# A minibinder against an Ignatzschineriaceae transcriptional regulator

The surface that the binder covers on this Ignatzschineriaceae transcriptional regulator is a patch of aromatic and aliphatic side chains, bordered by lysines, histidines and a largely polar loop. The target sequence may represent one domain of the protein. All structures and binding effects here are model predictions, and experiments could show otherwise.

Target: MQLSKFTDLGIRVLLLLSGTTDKTLTIADVADRLSVSKNHLTKIVHFMSKQKWVSTIRGKNGGIQLANSPESYKVGYLIRVLEESLHTNHGIVNCHTPRCVLTPACRLPFLLNAAMNQFYSHLDQYSLQDILSYPIEHIIPLKIN

Starting binder, 63 residues: DSLYDQMRIKLDILEFYLENGELSAEEVYENFREFARENGIDPDKFKDTELFKRFRELLRKFQ

Modelled complex:
Amino acid sequence: MQLSKFTDLGIRVLLLLSGTTDKTLTIADVADRLSVSKNHLTKIVHFMSKQKWVSTIRGKNGGIQLANSPESYKVGYLIRVLEESLHTNHGIVNCHTPRCVLTPACRLPFLLNAAMNQFYSHLDQYSLQDILSYPIEHIIPLKIN
Amino acid sequence: DSLYDQMRIKLDILEFYLENGELSAEEVYENFREFARENGIDPDKFKDTELFKRFRELLRKFQ
Repeated sequence: MQLSKFTDLGIRVLLLLSGTTDKTLTIADVADRLSVSKNHLTKIVHFMSKQKWVSTIRGKNGGIQLANSPESYKVGYLIRVLEESLHTNHGIVNCHTPRCVLTPACRLPFLLNAAMNQFYSHLDQYSLQDILSYPIEHIIPLKIN
Repeated sequence: DSLYDQMRIKLDILEFYLENGELSAEEVYENFREFARENGIDPDKFKDTELFKRFRELLRKFQ
């Protein structure tokens, strides 16, 4: 099981910003440091801004910053919202296309959903602040605005 | 947010997945139409909007 590239990028942006909560990073600087196109970064930042997770400042010296303290972002919540942004009608397994003959007796969708709820519940014991073992400035030099 | 803004965000997400090879053009097409129906928008009557024109151009590029 693998997180989507959308979720992976979203989490990496939030982690990068968690080390610079009192500063804005430019779109160009974030895109460069994460090795992602500005186009893709803009899409994820737009989504996360609508969730009120990040703030954007427009203009020549504009950029991105975390909207709240890093400890306020629960990891399970972040991943769930990012993964569910695609929104599919079939959950983890597709029992309807084609329709499964076992469906009246099958508990597999229920068991998998219960396991996924435990997965997110477990991750909610951790915040964004708990993910990095070292302060980010010791690993990646950040451009100061 | 307006329903149009929700459809715009959905298209941004689908475009991201398509460009990263995680969805096919066919899967993107079906996902967009289903999302429109779930939100009370007839996808066949959505065709004259700028957002739908963007969507078609995206799919044409990746066929």

Binder helix 1 lies across the patch, the loop after it meets target Ser4 and Lys5, and helix 2 reaches target His87 and Asn89. Each step mutates the working design, meaning the best binder so far.

## The ends of helix 1 and the adjoining rim

Step 1. With Ile9 to Phe and Glu34 to Ser, predicted binding comes out about equal to that of the starting design, which is retained. Ile9 packs against target Lys50, while Phe also reaches His46 and Phe47. Ser34 keeps the hydrogen bond to target Asn89 but not the packing, and binder Glu15 stops packing against target Lys43. Gains and losses may cancel.

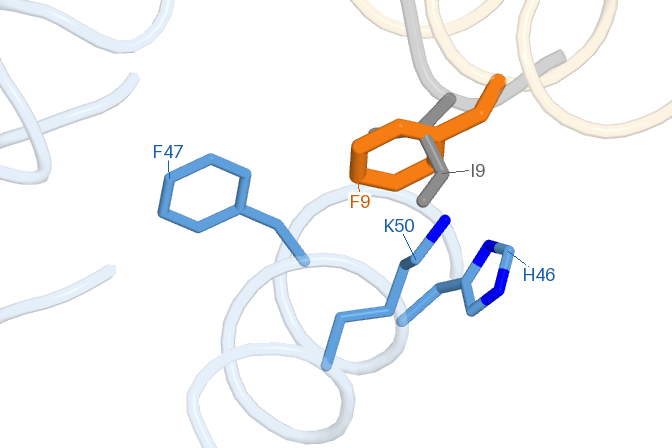
Ile9 to Phe beside target His46, Phe47 and Lys50, with the old side chain gray, the new one orange and target residues blue. In every panel, a dashed line is a polar contact in that particular model; some don't hold up in repeat predictions, and the text doesn't count them.

Step 2. Ile9 to Met together with Asn20 to Met moves predicted binding upward, and both are carried forward. Met9 spans target His46, Phe47 and Lys50. Met20 preserves the backbone hydrogen bond and packing with target Lys5 and adds His40. Flexible nonpolar chains plausibly suit both sites, although their contributions cannot be separated.

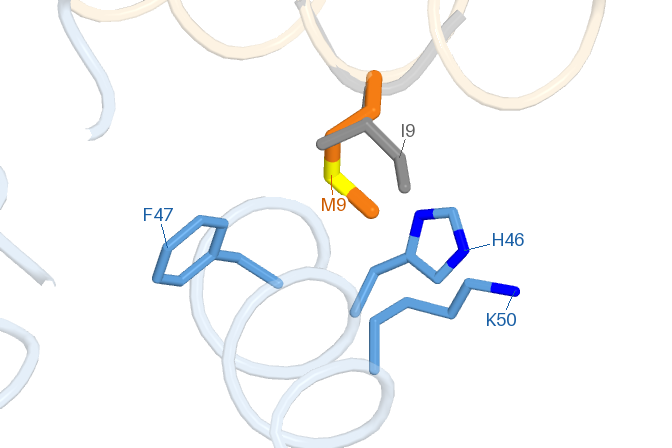
Ile9 to Met beside target His46, Phe47 and Lys50.

Step 3. The variant with Met9 to Tyr, Glu15 to Asp and Glu22 to Asp is predicted to bind far worse and is dropped. No reliable complex emerges, so the cause is unclear. The shorter acids might fall short of Glu15's salt bridge to target Lys43 and Glu22's hydrogen bond to the target Lys5 backbone.

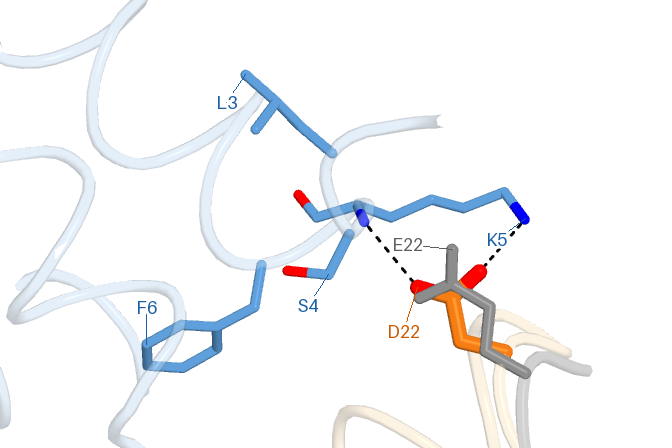
Glu22 to Asp beside target Ser4, Lys5 and Phe6.

Step 4. With Lys10 to His, Glu19 to Asp and Glu38 to Gln, computed binding comes out stronger, and all three join the working design. His10 packs against target Leu86, which Lys10 only grazes, and binder Leu14 now meets it too. Asp19 gives up the salt bridge to target Lys43 but adds packing to its hydrogen bond with His40.

Gln38 loses the hydrogen bond to target His87, as does binder Asn31, while binder Leu23 and Glu15 stop packing against target Leu86 and Lys43, respectively. The new packing may outweigh these losses.

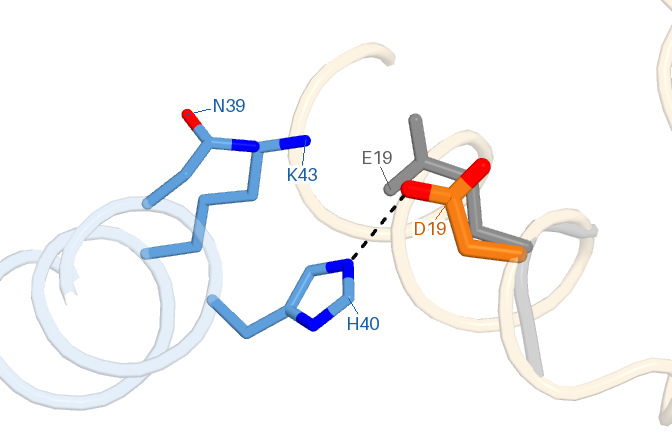
Glu19 to Asp beside target Asn39, His40 and Lys43.

## The binder loop and the flanking contacts

Step 5. Glu22 to Arg with Phe35 to Met sends predicted binding sharply downward, and neither is kept. The complex cannot be modelled with confidence. Arg would bring positive charge near target Lys5, and Met removes the ring that rests on target His87, so either could be responsible.

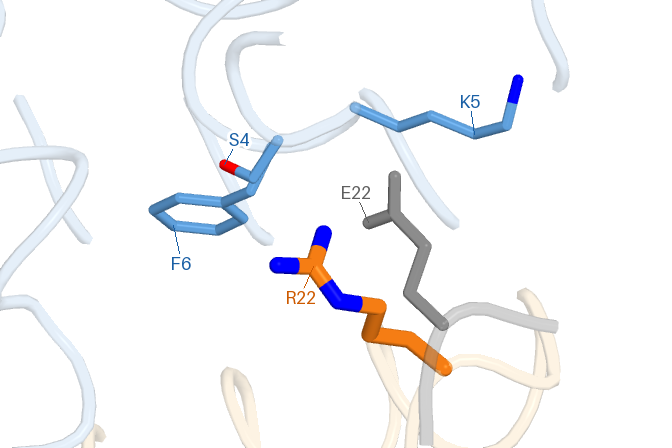
Glu22 to Arg beside target Ser4, Lys5 and Phe6.

Step 6. The Met9 to Ile, Glu15 to Lys variant is expected to bind much worse and is set aside. Ile9 touches target His46 and Lys50 but misses Phe47. Lys15 packs against target Lys43, replacing a salt bridge with a pair of like charges that probably repel.

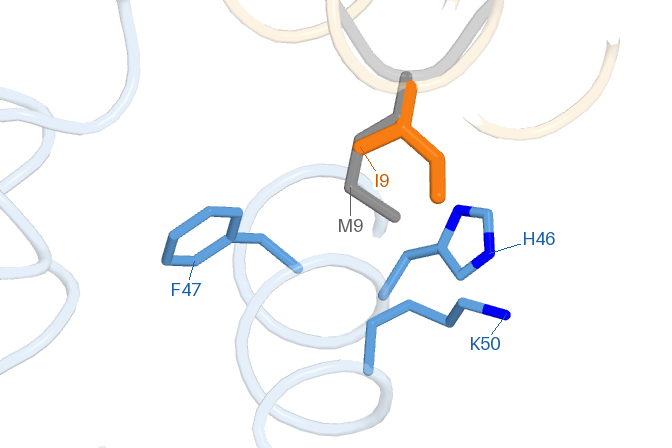
Met9 to Ile beside target His46, Phe47 and Lys50.

Step 7. With Glu22 to Arg and Phe35 to Ala, predicted binding comes out far weaker, leaving the working design unchanged. As in step 5, no trustworthy pose is found. Both steps introduce Arg22 and remove Phe35, so they cannot distinguish an unfavorable charge from lost packing on target His87.

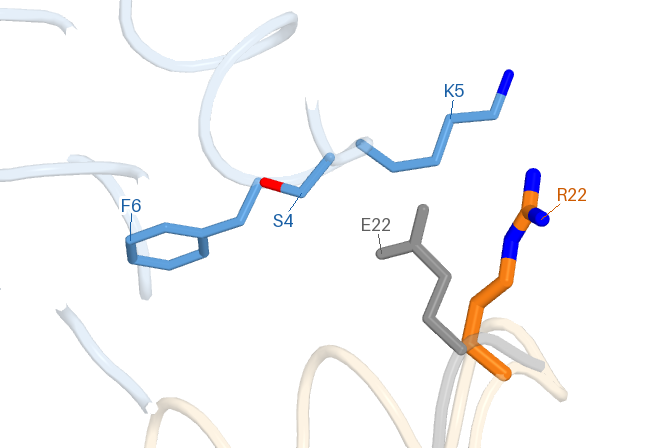
Glu22 to Arg next to target Ser4, Lys5 and Phe6.

Step 8. Glu22 to Asn plus Glu34 to Asn lowers modelled binding steeply, and the pair is discarded. Asn22 only brushes target Lys5, losing the backbone hydrogen bond and the packing with Ser4 and Lys5, though binder Glu15 regains packing on target Lys43. Asn34 loses an already marginal contact with target Asn89, which makes position 22 the likelier cause.

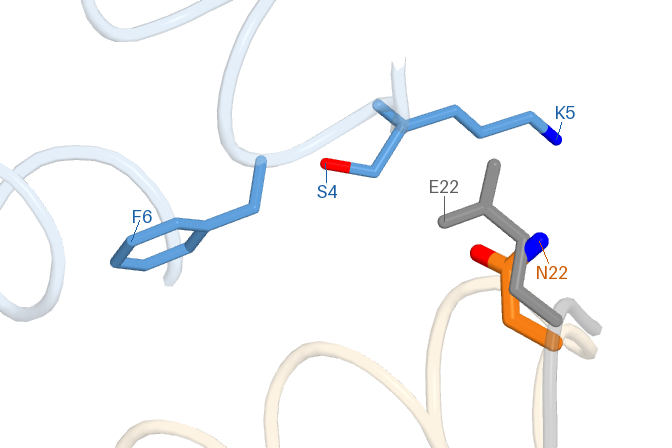
Glu22 to Asn beside target Ser4, Lys5 and Phe6.

## The central face of helix 1 and its surroundings

Step 9. The Met9 to His, Tyr17 to Trp variant is predicted to bind far worse and is not retained. His9 gains a hydrogen bond to target His46 and still meets Phe47, but leaves Lys50. Trp17 keeps the packing with target Ser4, Phe6 and Leu86, yet lacks tyrosine's hydroxyl and loses the hydrogen bond to Ser4. Either loss may matter.

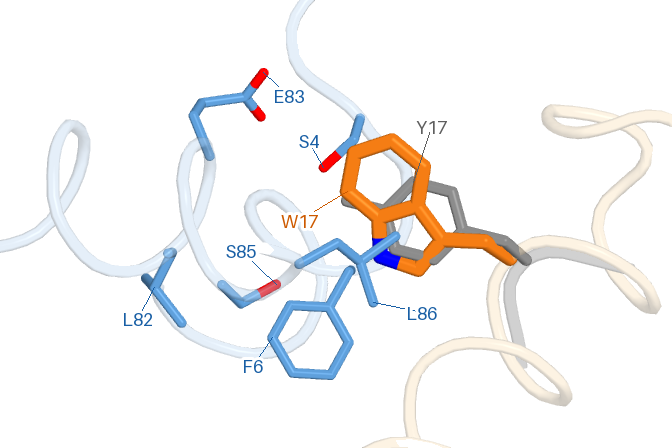
Tyr17 to Trp among target Ser4, Phe6, Ser85 and Leu86.

Step 10. With Ile13 to Leu and Phe16 to Met, computed binding comes out weaker, and both are dropped. Leu13 keeps the same target partners: Phe6, Phe47, Ser85 and Leu86. Met16 holds target Phe6 and His40 but trades Lys5 and Leu9 for Lys43. A new hydrogen bond from binder Tyr17 to target Ser85 apparently does not make up for the missing ring.

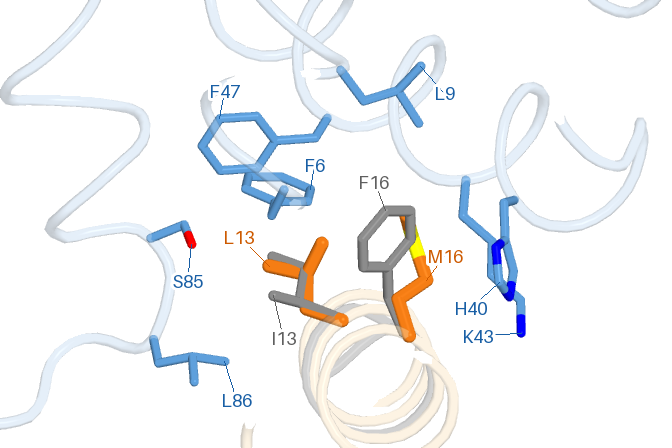
Phe16 to Met and Ile13 to Leu among target Phe6, Leu9, His40 and Phe47.

Step 11. Asp12 to Lys, Tyr17 to Met and Glu22 to Gln together take predicted binding far downward, and none is kept. The binder adopts a different pose, with Met17 on target Ile27 and Thr42, and Gln22 at Thr26, Ile27 and Lys38. Lys12 has no stable partner, whereas Asp12 rests against target Lys43. Altering three contacts at once may destabilize the original arrangement.

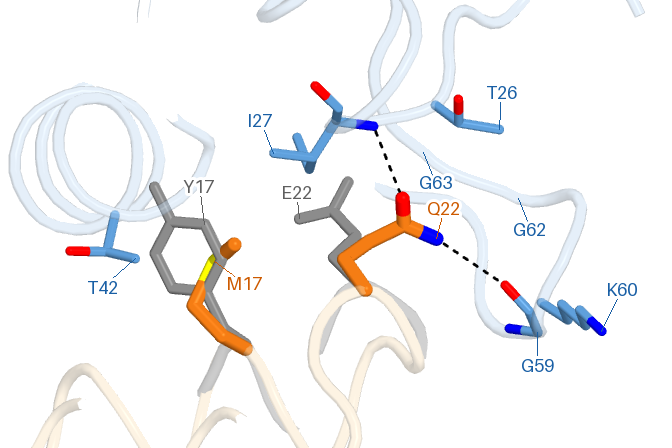
Glu22 to Gln and Tyr17 to Met near target Thr26, Ile27 and Thr42, with the old binder laid onto the new pose.

Step 12. The Glu15 to Tyr, Gln38 to Ala variant is expected to bind worse and is discarded. Tyr15 cannot form the salt bridge and scarcely reaches target Lys43. Ala38 gives up only faint contacts with target His87 and Asn89, so the lost charge pair is the more plausible explanation.

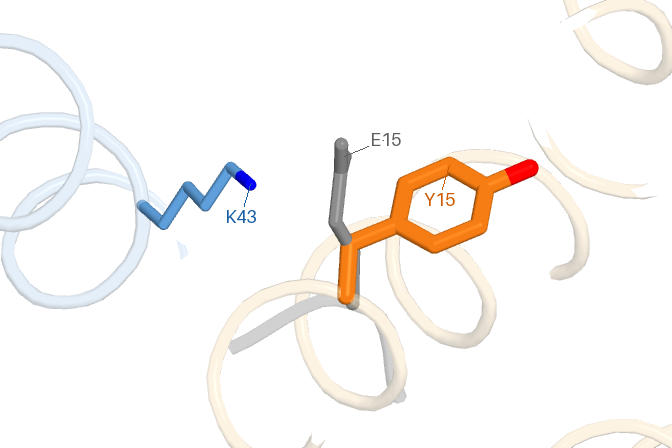
Glu15 to Tyr beside target Lys43.

Step 13. With Leu14 to Ser and Phe16 to Leu, predicted binding comes out much weaker, and the working design stands. The small, polar Ser14 hardly meets target Leu86, where Leu14 packs. Leu16, like Met16, exchanges target Lys5 and Leu9 for Lys43, and binder Met20 loses target His40. Nonpolar coverage appears to thin at both sites.

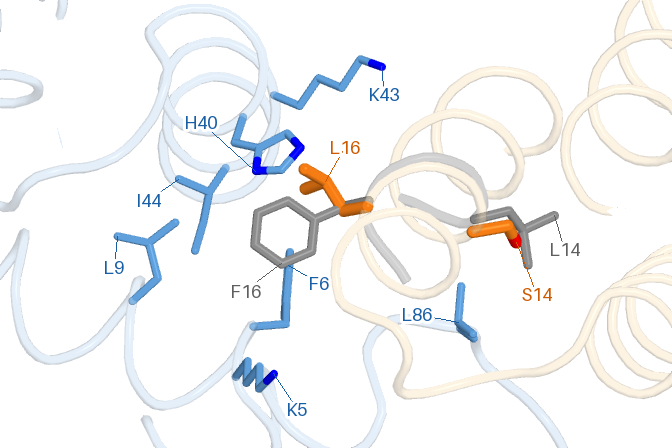
Phe16 to Leu and Leu14 to Ser among target Phe6, Leu9, His40 and Leu86.

Step 14. Phe16 to Tyr combined with Phe35 to Gln brings a large fall in predicted binding, and neither is adopted. There is no dependable pose to inspect. Tyr would add a hydroxyl near target Phe6 and Leu9, while Gln removes the aromatic partner of target His87.

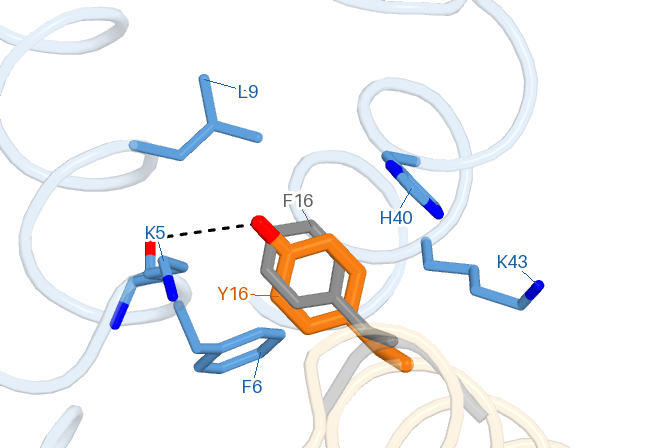
Phe16 to Tyr among target Lys5, Phe6, Leu9 and His40.

Step 15. The Phe16 to His, Asp19 to Trp variant is predicted to bind far worse and is dropped. Its placement is uncertain, so contacts cannot explain the result. His is a more polar partner for target Phe6 and Leu9, and bulky Trp may not fit where Asp19 bonds to target His40.

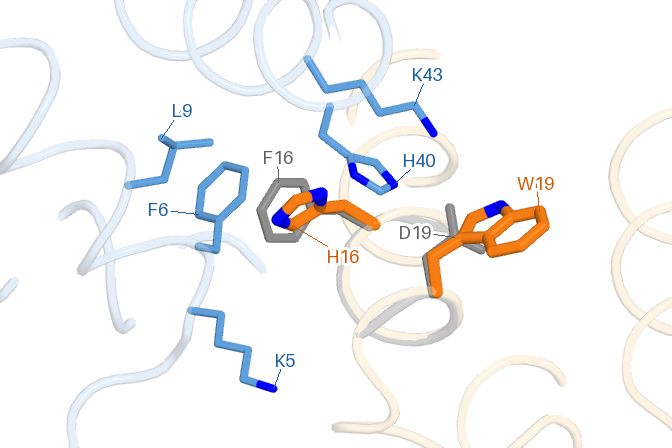
Phe16 to His and Asp19 to Trp near target Phe6, Leu9 and His40, with the variant laid onto the earlier design's pose.

Step 16. With Leu14 to Thr, Glu15 to Asp and Phe16 to Tyr, modelled binding comes out far weaker, and none is retained. Asp15 keeps the salt bridge and Tyr16 keeps all of phenylalanine's partners. Thr14, however, only skims target Leu86, and binder Asp19 stops packing on target His40, while binder Glu30 gains target His90. These shifts hardly explain so large a drop, and a poorly accommodated Tyr16 hydroxyl may contribute.

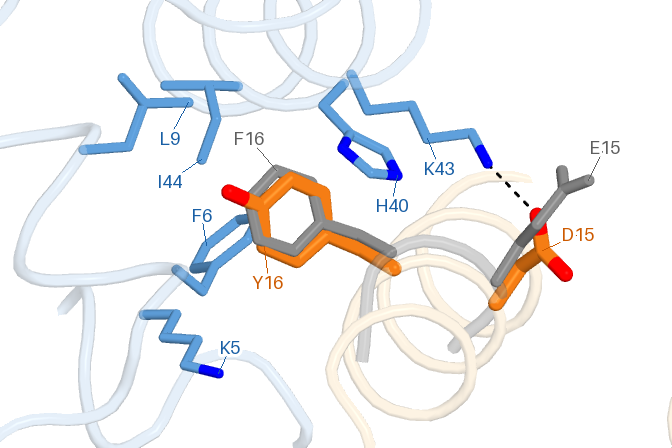
Phe16 to Tyr and Glu15 to Asp among target Phe6, Leu9, His40 and Lys43.

Step 17. Leu14 to Met with Glu22 to Ser drives predicted binding steeply downward, and both are set aside. No convincing complex is obtained. Met remains nonpolar and might still meet target Leu86, whereas Ser is probably too short to reproduce Glu22's contacts with target Ser4 and Lys5.

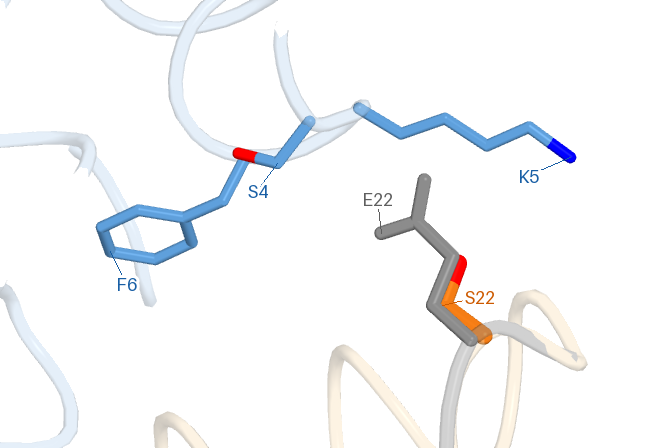
Glu22 to Ser beside target Ser4, Lys5 and Phe6.

Step 18. The Met7 to Leu, Val28 to Ala variant is predicted to bind better and becomes the working design. Neither position contacts the target steadily, before or after, so the interface offers no explanation. The binder's own fold may benefit, since Ala favors helices more than Val does.

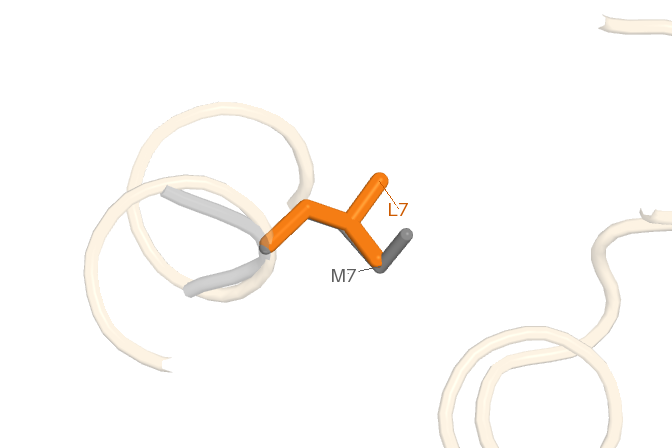
Met7 to Leu, with no target residue close enough to be drawn.

## The interface as a whole

The best design combines the mutations of steps 2, 4 and 18. It has a confidently modelled interface and is predicted to bind far better than the starting design.

Final binder: DSLYDQLRMHLDILEFYLDMGELSAEEAYENFREFARQNGIDPDKFKDTELFKRFRELLRKFQ

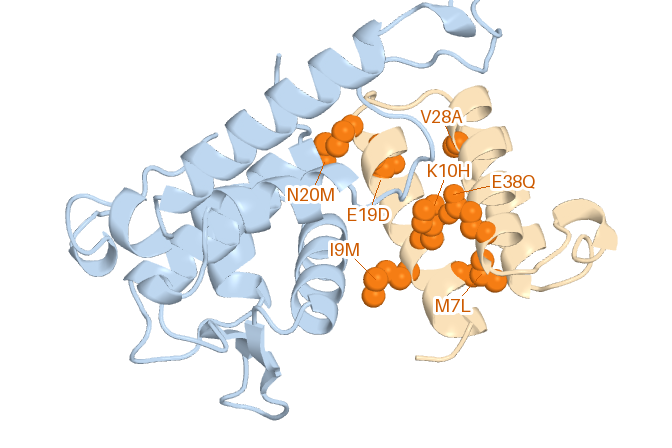
The final complex, with the target pale blue, the binder pale orange and side chains that differ from the start as orange spheres.

Because mutations always come in groups, each preference below is an inference. The predictions favor a nonpolar face on helix 1: Phe16 against target Phe6 and Leu9, Ile13 against Phe6, Phe47 and Leu86, and Leu14 with His10 against Leu86. Flexible methionines suit the ends, with Met9 spanning target His46, Phe47 and Lys50, and Met20 covering Lys5 and His40. Phe35 provides a ring for target His87.

Around this face, they favor acids beside the target's lysines: binder Asp1 at Lys50, Asp12 and Glu15 at Lys43, and Glu22 at Ser4 and the Lys5 backbone. Binder Tyr17 and Asp19 supply hydrogen bonds to target Ser4 and His40, respectively.

The predictions argue against replacing Phe16 or Glu22, even with close relatives, and against removing the Phe35 ring or the Tyr17 hydroxyl. They also disfavor small polar residues at binder position 14 and positive charges facing the target's lysines.